# A helical minibinder against a Eubacteriales histidine kinase

A phenylalanine stood at the centre of the target site, with side chains from both binder helices gathered around it. The target was a histidine kinase from Eubacteriales, possibly a single domain of it, and the binder was a 64-residue chain of two helices joined by a loop.

Target sequence: MVNLDKKILYEQLDNFQILRHDFLNYFQVIKGYLQLNMPDKALAYIDEVLVEIRPQQDIYKIGQKTLLGILLGWYFKLRLKGAEFVLDFPPEMKNEEFWLNHWQEEYALSFSGYTKDCLDLFVQGDQDVETLTAKIQFGVISGGFSCEFRLYKEDNLLEMNVYSTVYQKV

Starting binder: SLKERLSEFFKEKLELLKIIDEEKKEISDKNPNSKEIKKFLIELKKIIVDQVIFVIELAKDNEN

Predicted complex (target, then binder):
Amino acid sequence: MVNLDKKILYEQLDNFQILRHDFLNYFQVIKGYLQLNMPDKALAYIDEVLVEIRPQQDIYKIGQKTLLGILLGWYFKLRLKGAEFVLDFPPEMKNEEFWLNHWQEEYALSFSGYTKDCLDLFVQGDQDVETLTAKIQFGVISGGFSCEFRLYKEDNLLEMNVYSTVYQKV
Amino acid sequence: SLKERLSEFFKEKLELLKIIDEEKKEISDKNPNSKEIKKFLIELKKIIVDQVIFVIELAKDNEN
């Protein structure tokens, strides 16, 4: 339990190197299109990048620090697997006060395990050029929360896995 | 060591923010879509700031 927050911290330090590399690459691609006098392609590329980074922006809005860290780790691991990450959560989950009554220490380990189980649902390294999409939807439960993971390939649902704090008993 | 990793993290974050500011200045003079490109660069800076704040909070909790 205590080691999870420290593990999250080390993961964030590692994830920064990925983020830094990605940001520098974005700059080079944009500059390349501008140098070739292709500004419409530069804007189209920006739109694609904004879709990719929006889930990270949304994760930072979550009002529970441990859950936020678990989700950041999940986001970067899904990106390394080539999956787009689409996140939807109720607005009340942005409030720290909400989590006073909806977060318990045991949820950290069980939810972290759930994210690892979802990563195991991915098909082994595929030669397809098509991108997988992970749609992740949170829900409110009395004294807790739920999370639904749906993995898509070109709008076809491949896998679904549900987490609920109702089933997380000590 | 964790302290060394944190020091390098903060140094690299400051360097990346500086690079973004330089890219923003360079692009604004030479492209027809500079407003949208600058807005994108501001969104990237917001992510960097959010990550720095989060790392600081995590580091404080792990120092007791």

Nothing here was measured: every structure and every effect is a prediction. Each trial applied several substitutions to the running best, which was at first the starting design.

## The central aromatic face and its flanks

Trial 1 combined L44R, D50M and A59I and was predicted to be strongly deleterious. Leu44, in the binder's second helix, had rested against the target's central Phe23 and the nearby Tyr26 and Phe27. Arginine reached Phe23 and Ile53 but left the other two rings, and its charge was probably a poor match for this oily surface. Binder Met50 and Ile59 touched the same residues as their predecessors.

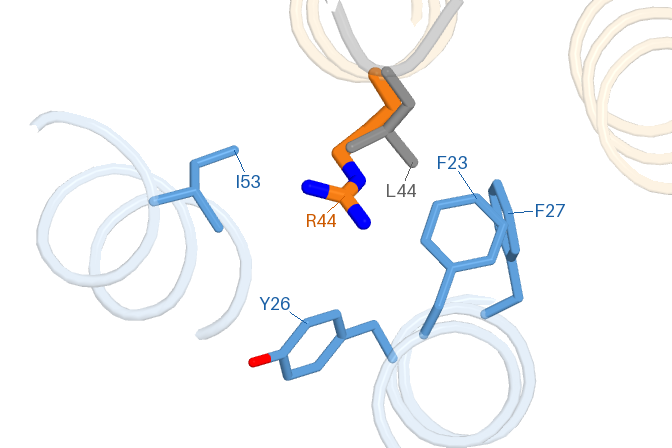
L44R beside target Phe23, Tyr26, Phe27 and Ile53, with the old side chain gray, the new one orange and target residues blue. Throughout, dashed lines are the polar contacts of just the one model drawn; the discussion ignores those that don't recur across predictions.

R5Y, L16A and I48V, in trial 2, were inferior by the score. In the binder's first helix, Tyr5 gained hydrogen bonds to the target backbone but gave up arginine's salt bridge to target Asp14. Alanine was too short to cover target Arg20 and Phe23 as Leu16 had, while binder Val48 still met Phe23. Either loss could have mattered.

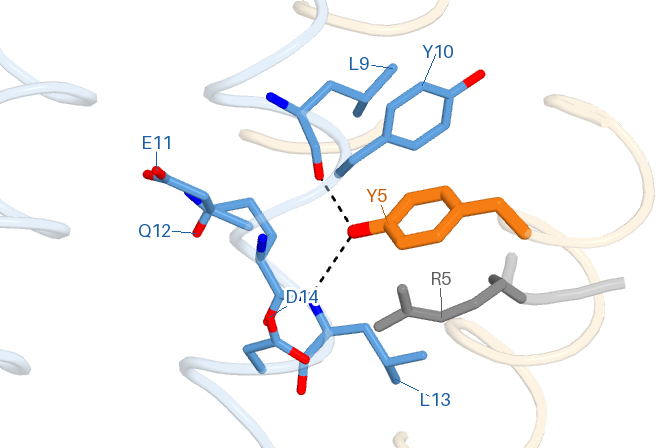
R5Y with target residues Leu9 through Asp14.

Trial 3, F9E with Q51R, was predicted to be neutral. Binder Glu9 lay against target Leu13 and Phe16, just as phenylalanine had. Binder Arg51 preserved the hydrogen bond to the backbone of target Gln12 while exchanging Tyr60 for Asn15. Keeping most of the old contacts may explain the tie, and the starting design was retained.

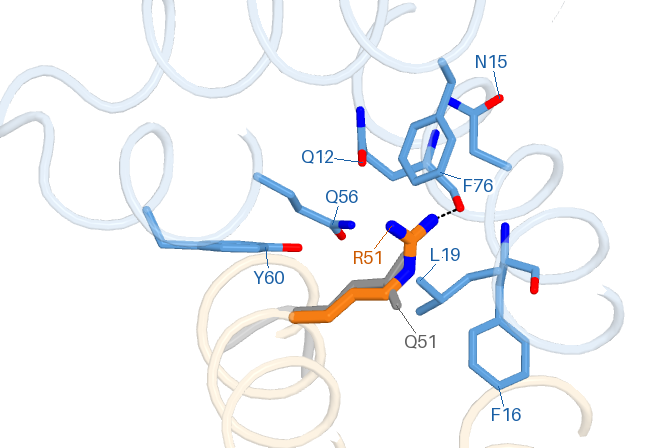
Q51R near target Gln12, Asn15, Phe16 and Tyr60.

With E12N, L16V and I19V in trial 4, the modelled interaction got weaker. All three shortened side chains along the binder's first helix. Asn12 lacked the hydrogen bond to target Gln17, Val16 fell short of target Phe23, and Val19 no longer reached target Leu24. This face of the binder seemed to need the longer reach.

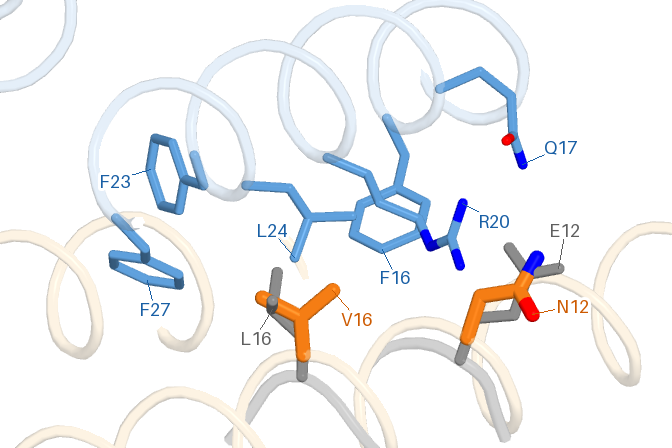
L16V and E12N facing target Phe16, Gln17, Arg20 and Phe23.

Trial 5 introduced R5D, L16R and L58E, which were expected to hurt badly. Binder Asp5 lost the salt bridge and only grazed target Leu13. Binder Arg16 bonded to the backbone of target Arg20 but left Phe16 and Phe23. Near the binder's C-terminus, Glu58 lost target Ile8 and brought negative charge close to target Asp5. Each new charge plausibly suited its surroundings poorly.

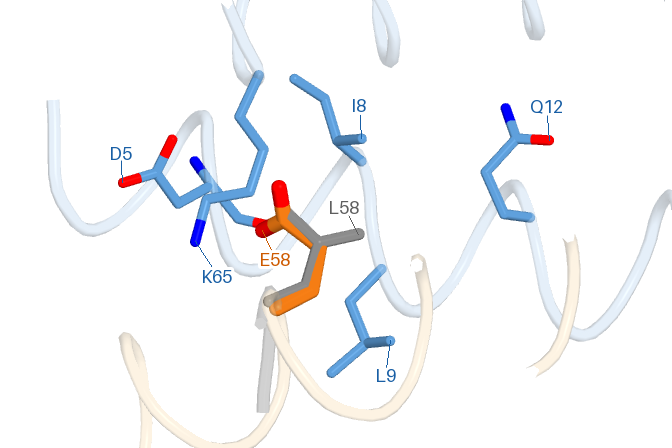
L58E near target Asp5, Ile8, Leu9 and Lys65.

## The aliphatic patch and the edges of the site

E26M and F40I made trial 6 far inferior by the score. Early in the binder's second helix, Phe40 had spanned target Ile30, Ile46, Val49 and Leu50. The smaller, branched isoleucine missed Ile30. Binder Glu26 had only brushed target Lys31, and methionine found no lasting partner, so the lost ring was the likelier cause.

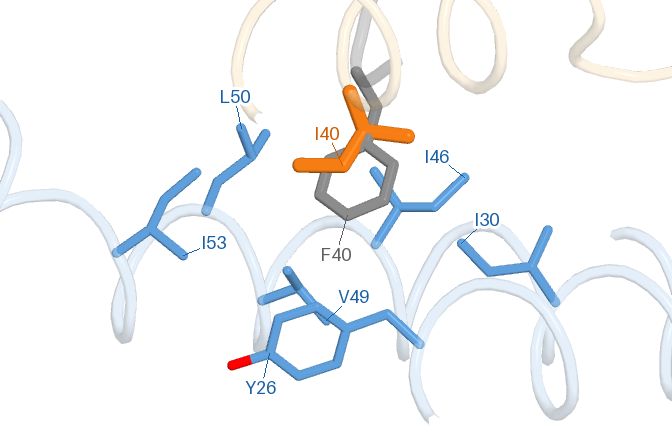
F40I among target Ile30, Ile46, Val49 and Leu50.

Trial 7, with R5F, F40T and N62Q, was predicted to be deleterious. Small, polar Thr40 on the binder hardly reached the aliphatic patch. Binder Phe5 spread over target Leu9, Tyr10 and Leu13 but could not pair with Asp14, and binder Gln62 stayed beside target Lys6. The contacts did not explain why this variant suffered less than the preceding one.

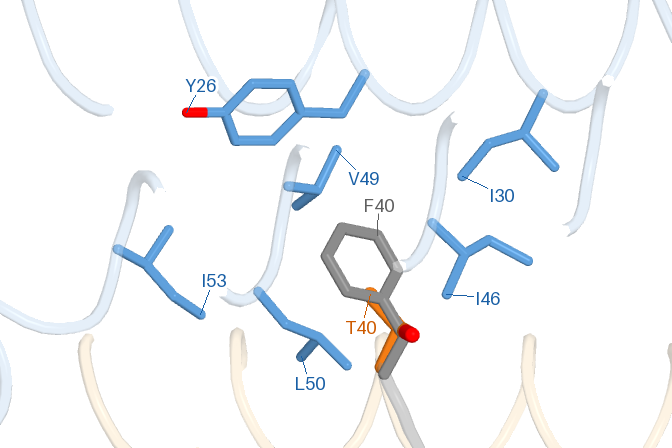
F40T facing target Ile30, Ile46, Val49 and Leu50.

N33Q and I47L left the score essentially unchanged in trial 8 and were not kept. In the binder's loop, Gln33 added contact with target Pro39 and a hydrogen bond to Asp40. Binder Leu47 held target Phe23 and Ile53 while trading Gln57 for Gln56 and Tyr60. Meanwhile, binder Glu12 slipped from target Phe16 and Gln17, perhaps offsetting the gains.

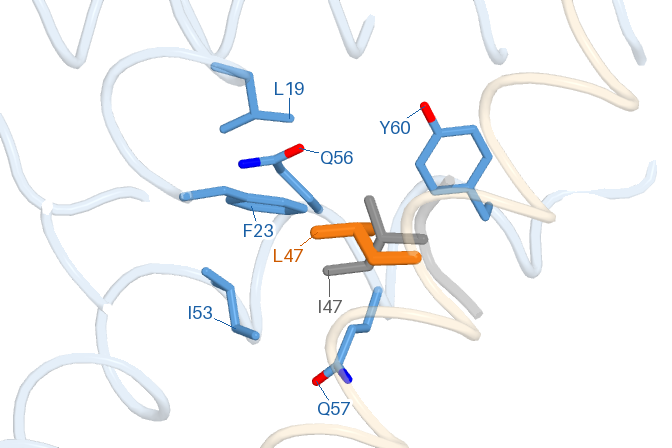
I47L near target Phe23, Ile53, Gln56, Gln57 and Tyr60.

Trial 9 brought together E12T, N33Y and N62Y, and its predicted effect was neutral. Binder Tyr33 lay across target Pro39, Asp40 and Leu43 and hydrogen-bonded to Asp40. Binder Tyr62 bonded to the backbone of target Val2 and Lys6, whereas binder Thr12 lost the bond to target Gln17. The added contacts at the edges did not displace the running best.

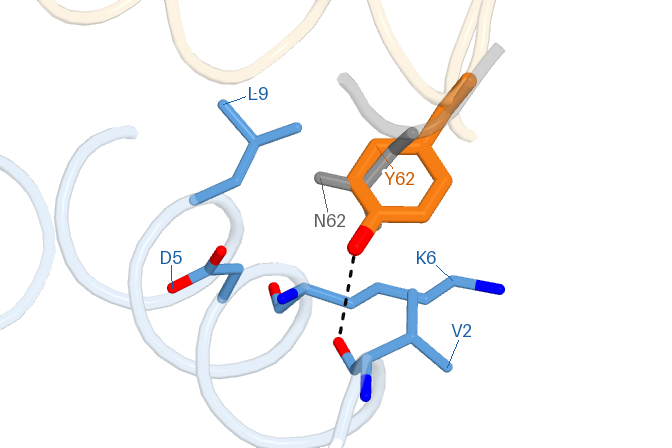
N62Y beside target Val2, Asp5, Lys6 and Leu9.

After E26K, F40W and D61E in trial 10, the modelled interaction was much weaker. Binder Trp40 touched target Ile46 and Leu50 but lost Ile30 and Val49, suggesting that the larger ring fitted awkwardly. Binder Lys26 put positive charge near target Lys31. Binder Glu61 kept the salt bridge to target Lys65 but also approached the like-charged Asp5.

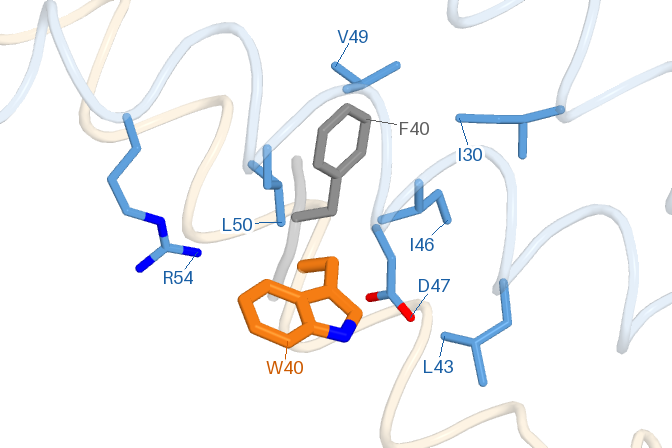
F40W near target Ile30, Ile46, Val49 and Leu50.

Trial 11 paired R5V with F40I and was predicted to be highly deleterious. Binder Ile40 again failed to reach target Ile30. Binder Val5 touched target Tyr10 and Leu13 but offered no charge to Asp14. Being hydrophobic was apparently not enough, although the two effects could not be separated.

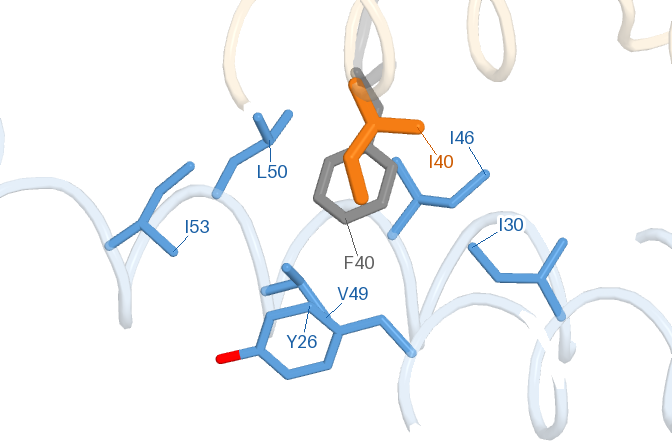
F40I with target Tyr26, Ile30, Ile46, Val49 and Leu50.

The charge reversals E12K and E43K, in trial 12, were expected to hurt severely. The binder's glutamates had hydrogen-bonded to target Gln17 and Gln57, respectively. The variant could not be placed reliably on the target, so its contacts were unknown. Lysine at position 12 might have been repelled by target Arg20, but that remained conjecture.

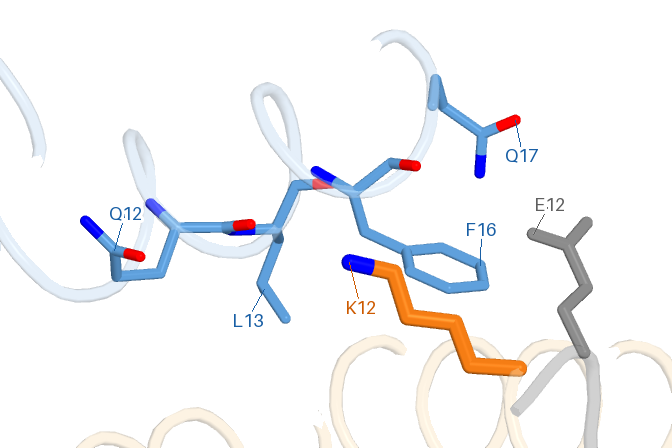
E12K, overlaid on the earlier design's pose, near target Gln12, Leu13, Phe16 and Gln17.

## The loop and the helices around it

Trial 13 combined F9Y, N33Y and I48V, was predicted to be beneficial, and became the running best. Where binder Asn33 had touched only target Leu43, tyrosine also covered Pro39 and Asp40 and hydrogen-bonded to the latter. Binder Tyr9 kept target Leu13 and Phe16, and binder Val48 kept target Phe23. Since N33Y had appeared in a neutral variant and I48V in an inferior one, the credit belonged to the combination.

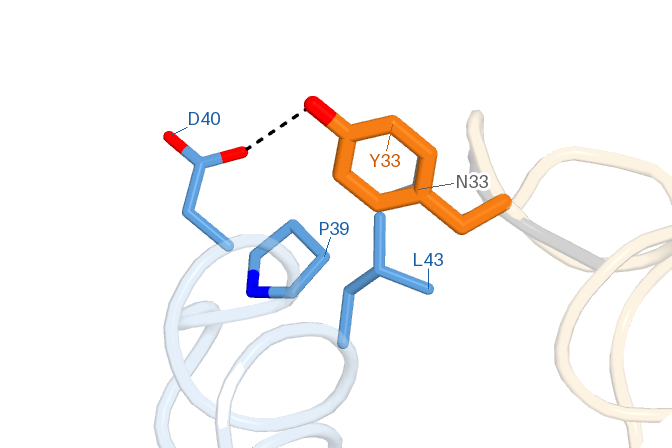
N33Y against target Pro39, Asp40 and Leu43.

On this new background, E23F, I47L and N62V were predicted to be neutral in trial 14 and were set aside. Binder Phe23 exchanged a salt bridge to target Lys31 for contact with Ile30. Binder Leu47 lost target Leu19 but gained Gln56 and Tyr60. Binder Val62 gave up hydrogen bonds to target Asn3 and Lys6 while adding contact with Asp5 and Leu9. New packing may have balanced the lost polar bonds.

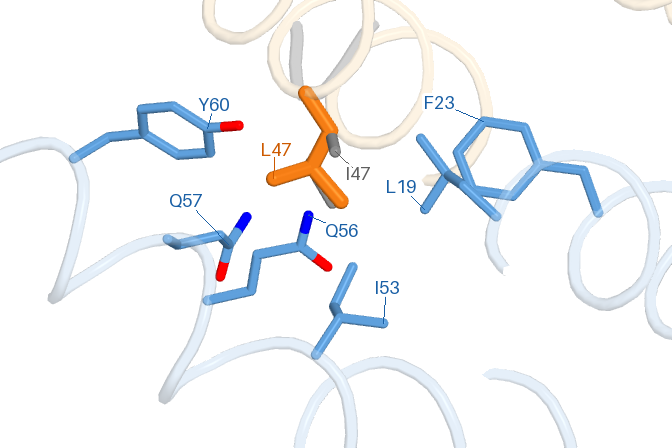
I47L among target Leu19, Phe23, Ile53, Gln56, Gln57 and Tyr60.

Trial 15, R5M with P32M, was far inferior by the score. Binder Met5 lay on target Tyr10 and Leu13, matching much of arginine's length but lacking its charge for Asp14. In the binder's loop, Met32 lost proline's contact with target Pro39 and formed no stable replacement. The missing salt bridge was again a plausible contributor.

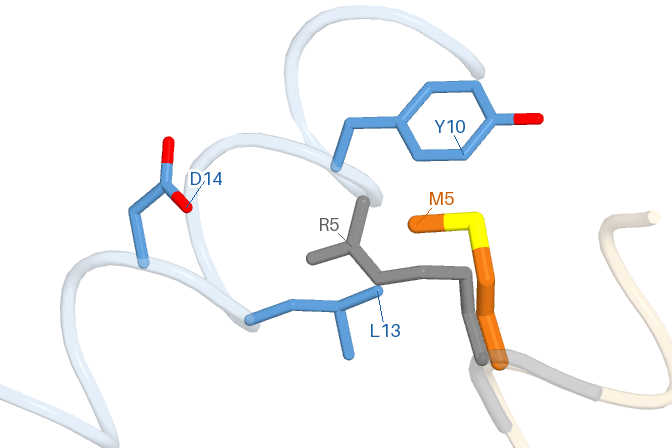
R5M beside target Tyr10, Leu13 and Asp14.

R5N, Y33F and F40W made the modelled interaction much weaker in trial 16. Binder Asn5 lost the salt bridge and scarcely met the target. Binder Phe33 kept its packing but had no hydroxyl to offer target Asp40. This time binder Trp40 covered the whole aliphatic patch, plus target Tyr26 and Phe27, so lost packing there could not account for the result.

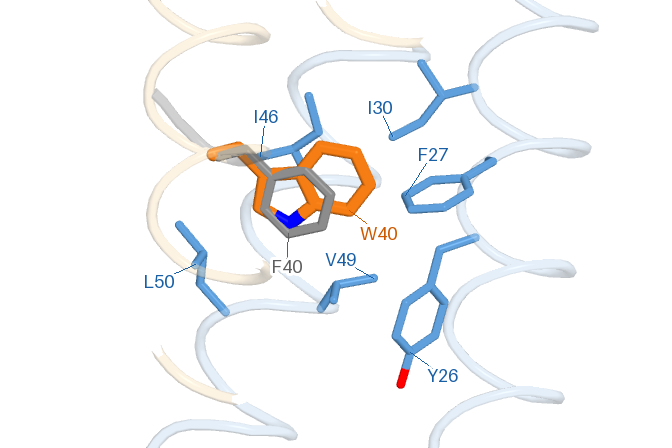
F40W among target Tyr26, Phe27, Ile30, Ile46, Val49 and Leu50.

Trial 17 made R5H, N31V and Y33E, which together were expected to hurt. Binder His5 touched target Tyr10 and Leu13 without bridging to Asp14. Binder Glu33 lost all of tyrosine's steady contacts, possibly because target Asp40 repelled it. Binder Val31 settled against target Leu34, evidently without making up the difference.

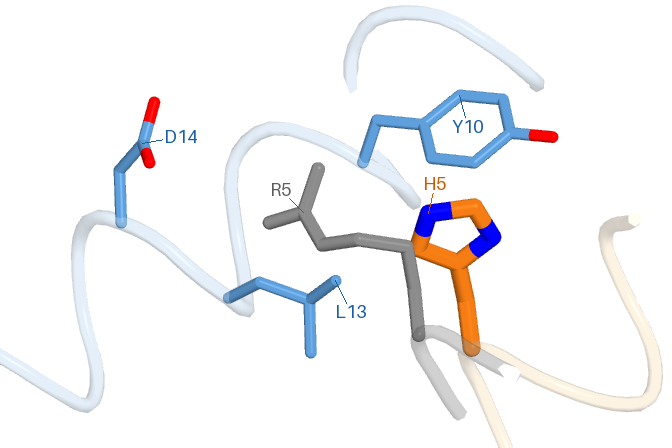
R5H near target Tyr10, Leu13 and Asp14.

K13A and P32K, in trial 18, were superior by the score and were carried forward. Binder Ala13 still touched target Phe16, while binder Lys32 left target Pro39 and only skimmed Asp40. Elsewhere, binder Leu16 regained target Arg20, and binder Gln51 moved from target Gln56 and Tyr60 back to Phe16 and the Gln12 backbone. Removing the long lysine may have eased packing around Phe16, but neither substitution was tested alone.

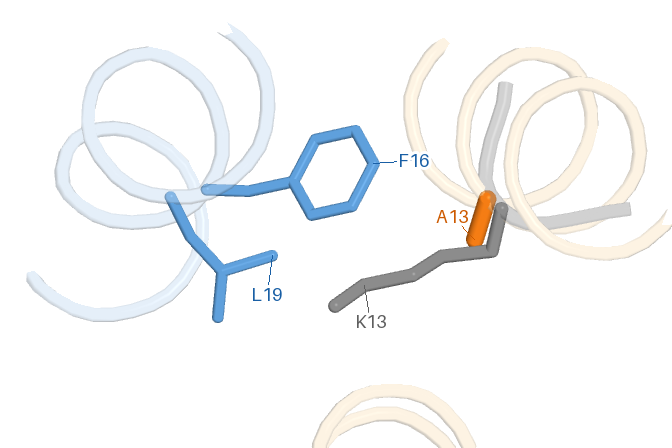
K13A beside target Phe16 and Leu19.

## The whole interface

The best design overall carried F9Y, K13A, P32K, N33Y and I48V. It was far superior to the start by the score, and its interface was predicted with confidence.

Final binder: SLKERLSEYFKEALELLKIIDEEKKEISDKNKYSKEIKKFLIELKKIVVDQVIFVIELAKDNEN

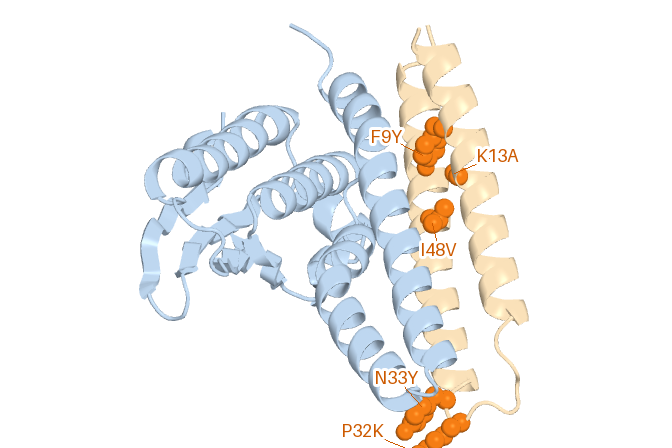
The final complex, with the target pale blue, the binder pale orange and side chains that differ from the start shown as orange spheres.

The predictions favored a hydrophobic core with well-matched polar edges, although every lesson came from combined substitutions. The binder's Leu16, Ile19 and Leu44 covered the target face bearing Phe16, Phe23 and Phe27, and its Phe54 and Leu58 packed around target Ile8. Variants that shortened positions 16 and 19, or put charge at 16, 44 or 58, fared worse. Over the target's aliphatic patch, binder position 40 was best left as phenylalanine, ahead of isoleucine, threonine or tryptophan.

At the edges, the predictions favored binder Arg5 opposite target Asp14, since every variant replacing it lost ground. They also favored binder Tyr33 beside target Asp40 and a small residue at binder position 13, at least in the combinations kept. Binder positions 9, 47 and 62 appeared more tolerant. The changes to avoid were charges on the oily face, new like charges near target Asp5, Lys31 or Asp40, and the joint reversal of the binder's Glu12 and Glu43.